# A minibinder interface on a GGDEF domain-containing protein

The target is a GGDEF domain-containing protein from Aliarcobacter butzleri.

Target sequence: MKHKVDELYSMAQNLEQQASIDILTGIFNRMKFEEYFDLEVQKAKMHRNPLSIILLDIDDFKKVNDTFGHNEGDEVIKSISNLLTKNVRGTDTLSRWGGEEFVILLPSTSLEQAKIVANNLRKIIFDHDFNIPQQKISCSFGVAIYNPEDTKEELFKRVDKILYKAKNSSKNIVFGEDELDDLTIN

Starting binder: MTGYQRFAALELELYRRALREGRDDLVERLDRERERFDREHFGGMPDNLAAYDSVPLETMIEHFARVIA

Computed backbone of the complex, before any changes:
């Protein structure tokens, strides 16, 4: 027991020093997300549980930066990060994927359940007061389910394509895998 | 790191070690004891990651030490 406790304290100290945190938002970065993804795929195969992924992006973020400056854009990113942190489950993994993109990994969650989660987050973000005069902030969402035949790269490409379609539609919307078949609508 | 991030990172490292060593029993114990931990400290799985900020590091270490004992 005692040397296991000492080992765990040493592990915690080492983990504190790893570059796993996005500097702007304080949430996990993309590299750390991919480690969780590798774990959750193994667990999902072991337990035969569904595993879903949500990718989201801030609508018209370039316009926010161009109109209000990069400091205001950074505040929007931090605010969205905080909203997401307060509205995901303890078993979920939340990370900053890149510039204005966030990713959420949802263990034991079907595609339909993940779309409900994404739509709830969409509403929370849209209804939030970012304290920017006459500017609504929204996000668009892509939702995909892990298939046993997927490589990591194939799943990430699929969810990225779904998100791309959402961003090039009405925006402020959740697309799932069904929307991959309908490139010409809107 | 936040409390959630510290807890999650410790858990991830232990899962990874268990999987590398073929310890499926330990993977399942980590899962089961996580559910117990959440129930005991939060009344169930929290839907706000900041909930873990109330958990001291010592409490996390005691939890994981029991799991891997």
């Amino acid at each position: 027991m005692k040397h296991k406790v000492d080992e765990l304290y040493s592990m915690a100290q080492n983990l504190e020093q790893q570059a796993s945190i996005d500097i702007l938002t304080g949430i996990f970065n993309r590299m750390k997300f991919e480690e969780y993804f590798d774990l959750e795929v193994q667990k999902a195969k072991m337990h035969r549980n569904p595993l879903s992924i949500i990718l989201l992006d801030i609508d018209d973020f370039k316009k926010v930066n161009d109109t209000f400056g990069h400091n205001e854009g950074d505040e929007v990113i931090k605010s969205i990060s905080n909203l997401l942190t307060k509205n995901v489950r303890g078993t979920d993994t939340l990370s900053r994927w890149g510039g204005e993109e966030f990713v959420i990994l949802l263990p034991s969650t079907s595609l339909e359940q993940a779309k409900i989660v994404a739509n709830n987050l969409r509403k929370i973000i849209f209804d939030h007061d970012f304290n920017i005069p006459q500017q609504k902030i929204s996000c668009s969402f892509g939702v995909a389910i892990y298939n046993p035949e997927d490589t990591k790269e194939e799943l990430f490409k699929r969810v990225d394509k779904i998100l791309y379609k959402a961003k090039n539609s009405s925006k402020n919307i959740v697309f799932g895998e069904d929307e991959l078949d309908d490139l010409t609508i809107n | 790191m936040t409390g959630y991030q510290r807890f999650a990172a410790l858990e991830l490292e232990l899962y990874r070690r268990a999987l590398r060593e073929g310890r499926d029993d330990l993977v399942e114990r980590l899962d089961r004891e996580r559910e117990r931990f959440d129930r005991e400290h939060f009344g169930g799985m929290p839907d706000n990651l900041a909930a873990y900020d109330s958990v001291p590091l010592e409490t996390m270490i005691e939890h994981f030490a029991r799991v891997i004992a």

All structures and binding effects described here are computed, not measured.

## The binder's first two helices

The Q5V mutant is predicted to be far less able to bind than the starting design, which remains the current lead. In helix 1, Gln5 rests against target Ile21 and Phe28 and hydrogen-bonds to the backbone of Gly26. Valine touches target Ile27 and Phe28, but its short, nonpolar side chain cannot make that bond, a likely reason for the loss.

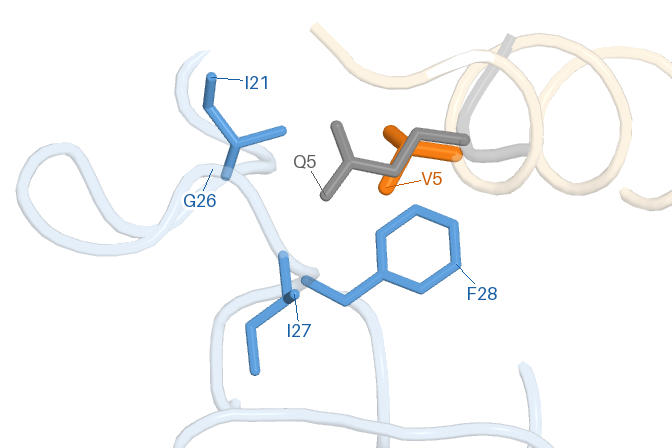
Q5V, with the old side chain in gray, the new one in orange, and target Ile21, Gly26, Ile27 and Phe28 in blue. Only one of the repeated predictions is pictured each time, with dashes for its possible hydrogen bonds; the discussion ignores those that don't recur across predictions.

Carrying R17E, the binder is expected to bind about as well as the current lead. Arg17, in helix 1, forms a salt bridge with target Glu7, whereas glutamate only grazes target Met11. Since even charge reversal is tolerated, the bridge seems to contribute little.

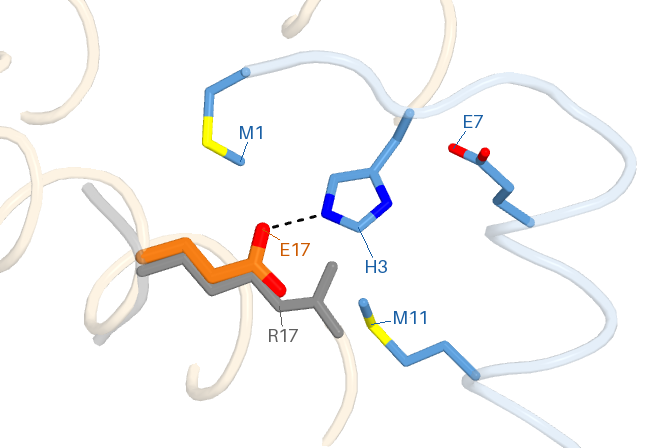
R17E near target Glu7 and Met11.

R34G makes the predicted binding much looser. Arg34 reaches from helix 2 to hydrogen-bond with the backbone of target Gly90, while glycine makes no lasting contact. Binder Asp47 and Asn48 also lose their backbone bonds to target Val88, suggesting that the arginine helps hold the two loops together.

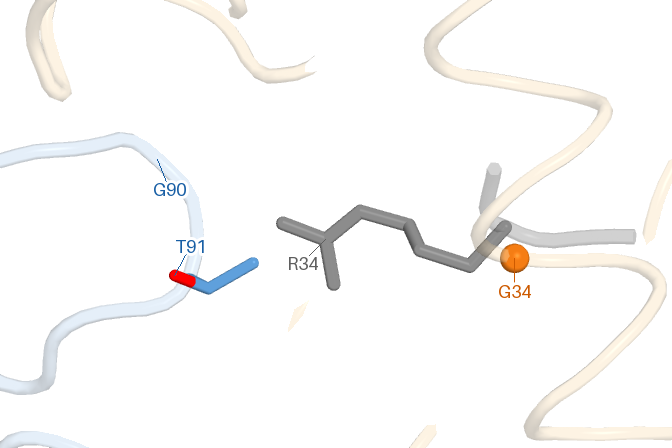
R34G beside target Gly90 and Thr91.

The L12H mutant is modelled as better able to bind, and becomes the current lead. Leu12, in helix 1, lies against target Glu35, Tyr36 and Leu39. Histidine keeps the last two and adds a hydrogen bond to target Glu40. Reaching that residue may outweigh the backbone bonds that binder Ala8 and Ala9 lose with target Tyr36.

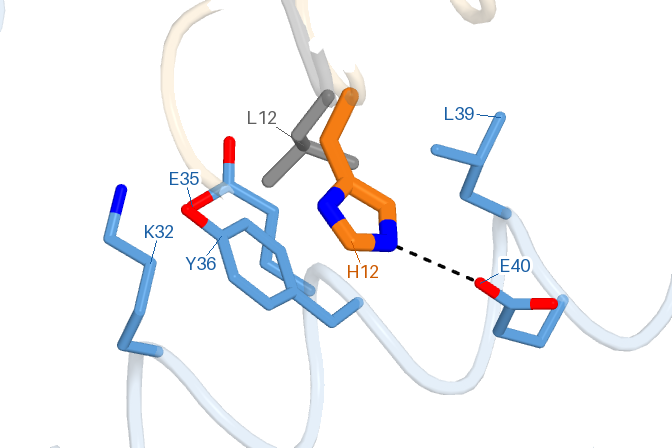
L12H among target Glu35, Tyr36, Leu39 and Glu40.

With R34K, predicted binding is far weaker than in the current lead. Lysine keeps the positive charge but loses the bond to target Gly90 and merely brushes Thr91; binder Asn48 again loses its bond to target Val88. The site apparently needs arginine's longer reach or its guanidinium group, beyond charge alone.

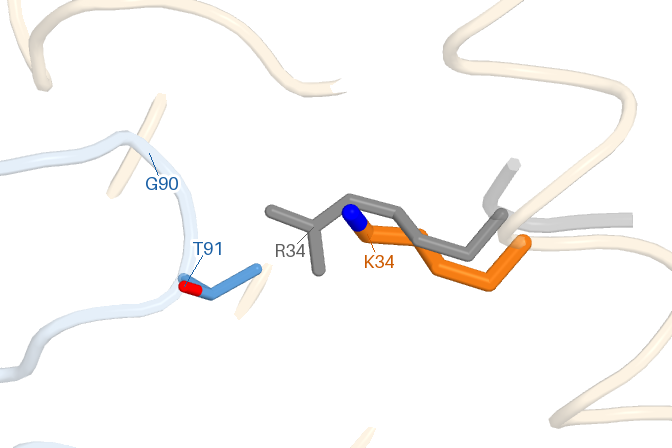
R34K beside target Gly90 and Thr91.

## The binder's third and fourth helices

Y52G/I61M is computed to loosen binding greatly. In helix 3, glycine removes the ring that lay on target Gly90. In helix 4, methionine keeps isoleucine's contacts with target Leu8 and Tyr9 but loses Val5. Glycine may also destabilize its helix, though the two mutations' effects cannot be separated.

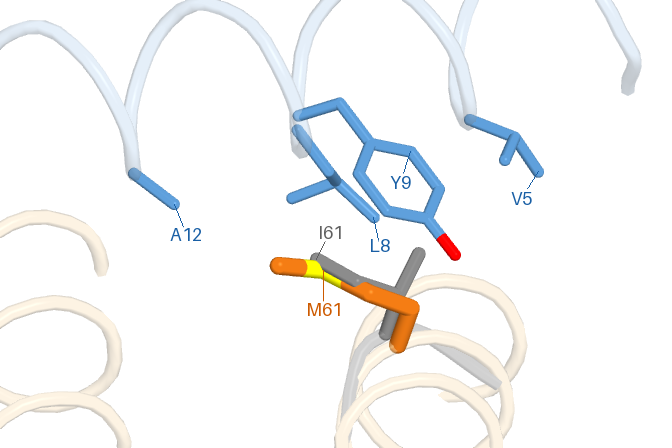
I61M facing target Val5, Leu8 and Tyr9.

The A50E mutant is predicted to bind better, so A50E joins L12H in the current lead. Ala50, in helix 3, scarcely reaches target Thr85, whereas glutamate lies against target Lys86. The opposite charges are compatible, but no salt bridge appears, and the benefit may simply come from a longer side chain.

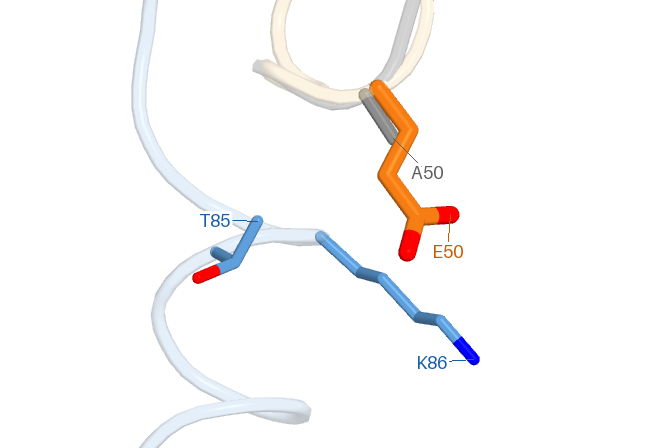
A50E next to target Thr85 and Lys86.

## Along the face of helix 1

Carrying E13K, the binder is expected to bind more weakly than the current lead. Lysine keeps glutamate's contact with target Met11 and adds Leu15, while binder Met1 loses a backbone hydrogen bond to target Glu16. With other contacts gained elsewhere, these changes do not clearly explain the decline.

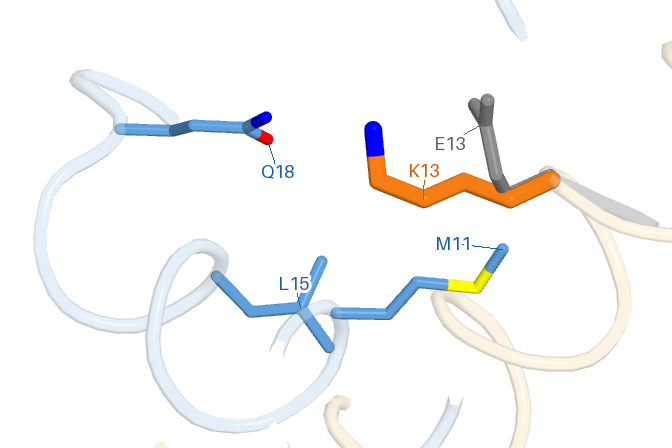
E13K near target Met11, Leu15 and Gln18.

A8H/Y15S tightens the predicted binding, and both mutations enter the current lead. Ala8 hardly reaches target Phe28 and Tyr36; histidine packs against both rings and hydrogen-bonds to target Thr93. At binder position 15, serine touches target Leu39 where tyrosine lay on Lys43. Filling the space beside the aromatic rings is a plausible cause, but neither mutation is tested alone.

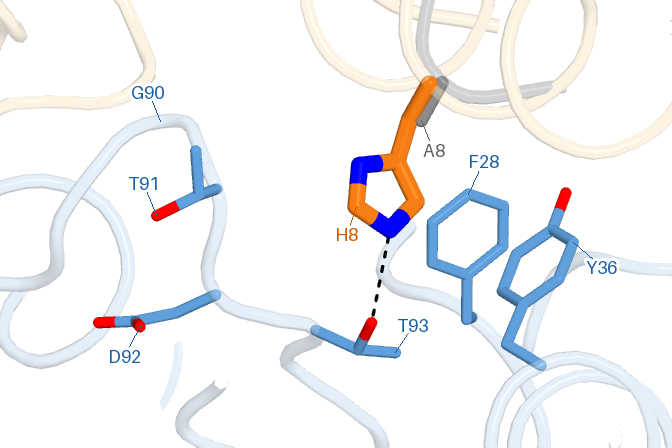
A8H among target Phe28, Tyr36 and Thr93.

The R17K mutant is modelled as about equally able to bind, and is not kept. In the current lead, Arg17 leans on target Met11, which lysine only skims. As with R17E, this position seems to matter little.

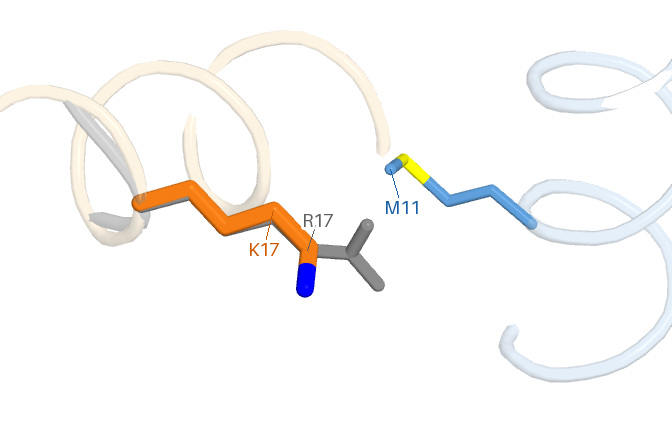
R17K beside target Met11.

## The target's first helix and the loop around Gly90

With I61L, predicted binding is essentially unchanged, and the lead keeps Ile61. Both isomers reach from helix 4 to target Val5, Leu8 and Tyr9, so this hydrophobic patch appears to accept either branching pattern.

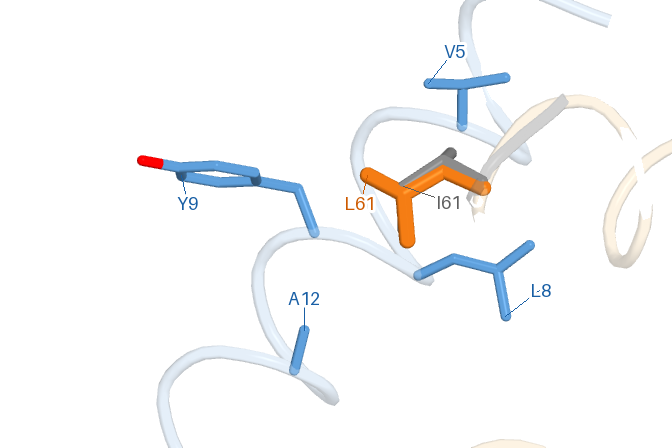
I61L facing target Val5, Leu8 and Tyr9.

L49P is expected to make a far looser binder. Leu49, in helix 3, packs against target Thr85, Val88 and Leu94, and its backbone hydrogen-bonds to that of Thr85. Proline has no amide hydrogen to donate and retains only the Val88 contact. Losing both the bond and the packing probably explains the drop.

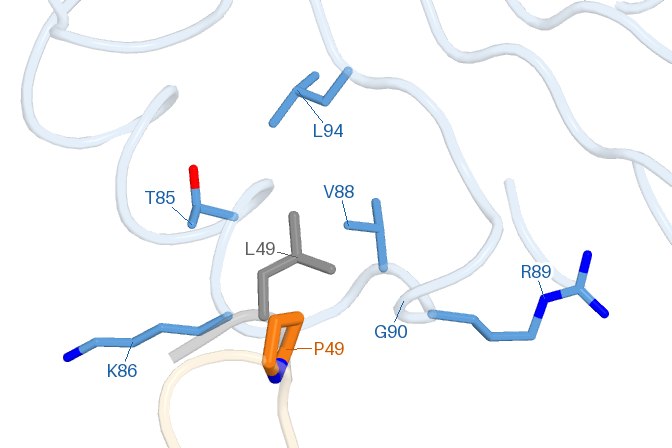
L49P near target Thr85, Val88 and Leu94.

The R6M/F64R mutant is predicted to bind about as well as the current lead, which stays unchanged. In helix 1, methionine trades arginine's salt bridge with target Glu16 for packing on Ala12 and Glu16. In helix 4, arginine touches target Leu8 as phenylalanine did. Both sites may be tolerant, or the effects may cancel.

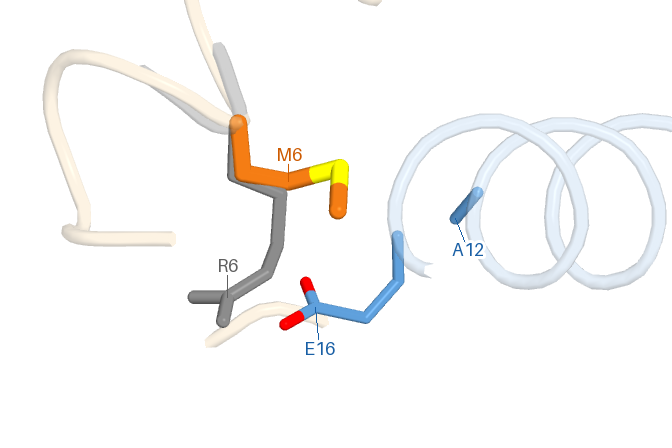
R6M beside target Ala12 and Glu16.

Carrying Q5A/L49R, the binder is computed to bind far more weakly. Ala5 keeps target Phe28 but loses Ile21 and the bond to Gly26. Arg49 finds hydrogen bonds to the backbones of target Arg89 and Asp92, yet gives up the Thr85 bond and the packing on Val88 and Leu94. Both binder positions were sensitive in single mutants, so either could be responsible.

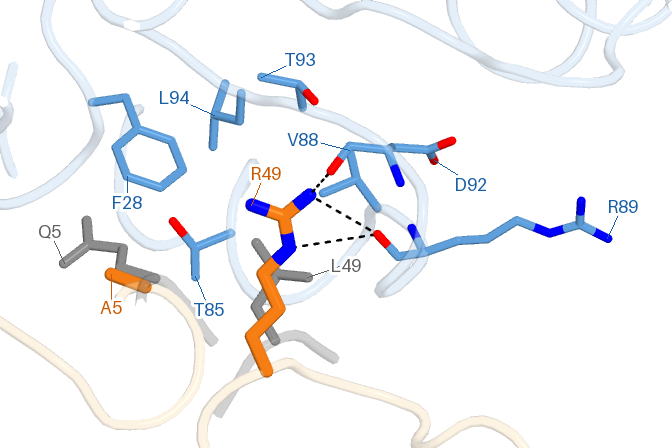
Q5A/L49R with target Phe28, Thr85, Val88, Arg89, Asp92 and Leu94.

E50L leaves predicted binding neither tighter nor looser, so Glu50 stays. Leucine preserves the contact with target Lys86 and adds Thr85. That an uncharged residue does as well suggests that reach matters more than charge here.

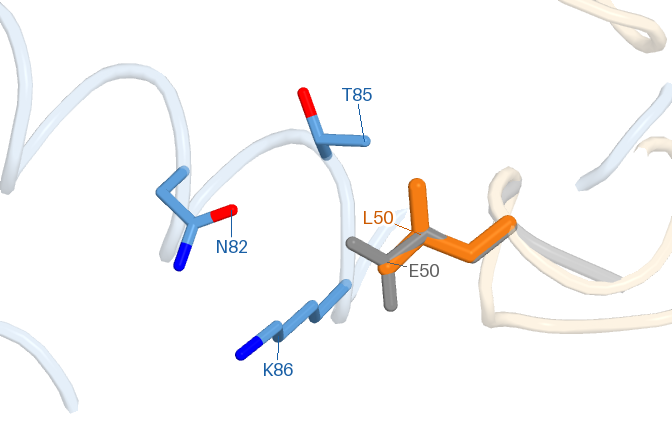
E50L next to target Asn82, Thr85 and Lys86.

## Around target Tyr36 and Leu94

The A9Y mutant is expected to bind much as the current lead does, and is not carried forward. Ala9, in helix 1, touches only target Leu15; tyrosine adds Met11, Lys32 and a hydrogen bond to Gln18. Losses elsewhere, including binder Leu10's contact with target Leu15, may offset these gains.

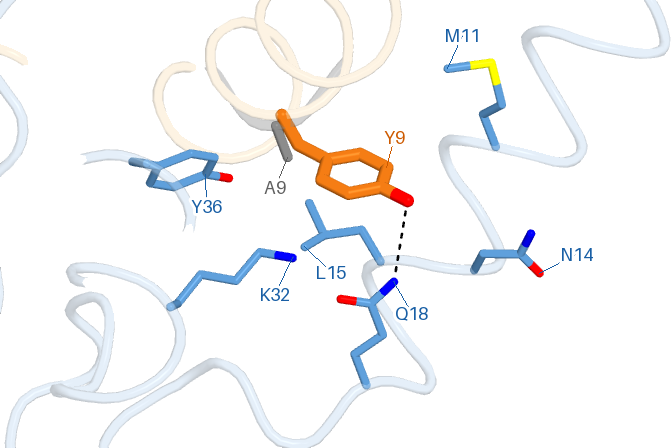
A9Y among target Met11, Leu15, Gln18 and Lys32.

With H12M, modelled binding is about the same, and His12 is retained. Methionine packs against target Tyr36, Leu39 and Glu40 without histidine's hydrogen bond. Both residues reach Glu40, unlike the original leucine, so that contact may count for more than the bond itself.

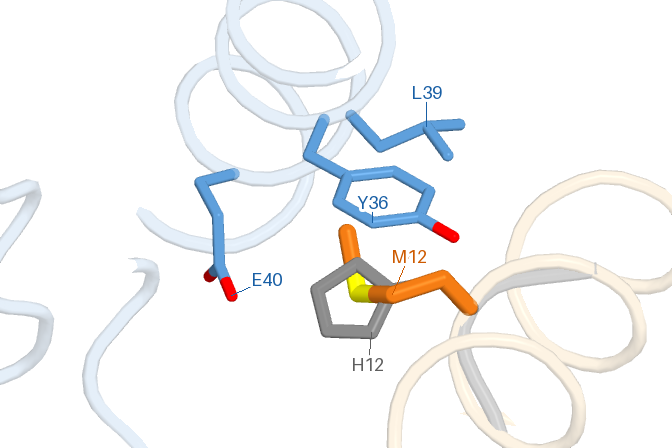
H12M facing target Tyr36, Leu39 and Glu40.

L49F/A69L is predicted to loosen binding sharply. Phe49 keeps leucine's contacts and adds target Arg89 and Gly90. At the binder's C terminus, Leu69 rests on target Met1 and Lys4, where alanine only grazed Met1. However, binder Tyr4 and Asp47 lose hydrogen bonds to the backbones of target Leu94 and Val88, respectively. The larger ring may crowd this loop, although a cost from A69L cannot be excluded.

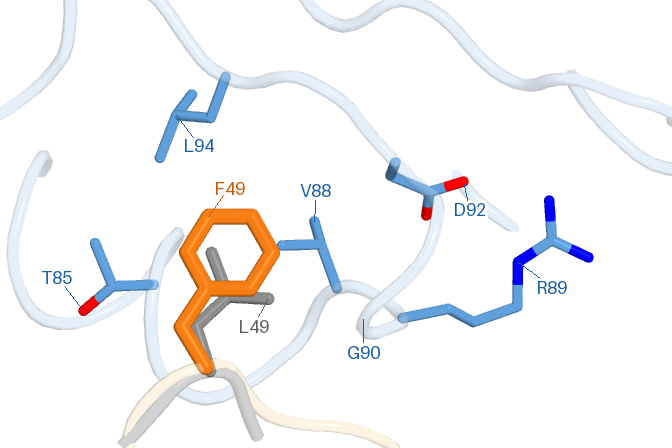
L49F among target Thr85, Val88, Arg89, Gly90 and Leu94.

## The whole interface

The best design overall carries A8H/L12H/Y15S/A50E. It is predicted to bind far better than the starting design, and its interface is modelled with confidence.

Final binder: MTGYQRFHALEHELSRRALREGRDDLVERLDRERERFDREHFGGMPDNLEAYDSVPLETMIEHFARVIA

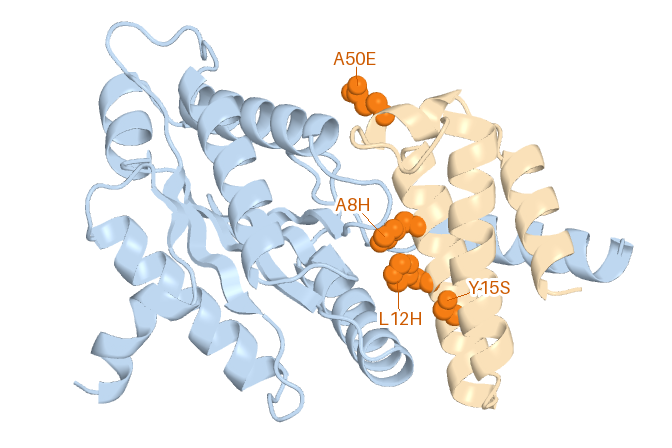
The final complex, with the target in pale blue, the binder in pale orange and the A8H/L12H/Y15S/A50E side chains as orange spheres.

The predictions favor a binder that hydrogen-bonds to the backbone of the target's loops. That means glutamine at binder position 5 for target Gly26, and arginine at 34 for target Gly90. Binder residues 46 to 49 pair backbone to backbone with target Thr85, Val88 and Gly90, with leucine at 49 supplying a moderately sized hydrophobic side chain.

Around these anchors, the predictions favor histidine or methionine at binder position 12 to reach target Glu40, and glutamate or leucine at 50 to reach target Lys86. Binder His8, against target Phe28 and Tyr36, is favored in combination with Ser15. Isoleucine or leucine at 61 suits the target's first helix, while binder position 17 accepts either charge.

The changes to avoid are valine at binder position 5, glycine or lysine at 34, proline at 49 and, less severely, lysine at 13. The pairs Y52G/I61M, Q5A/L49R and L49F/A69L are also strongly disfavored. Extra contacts alone do not ensure better predicted binding, especially when hydrogen bonds to the target's backbone are lost along the way.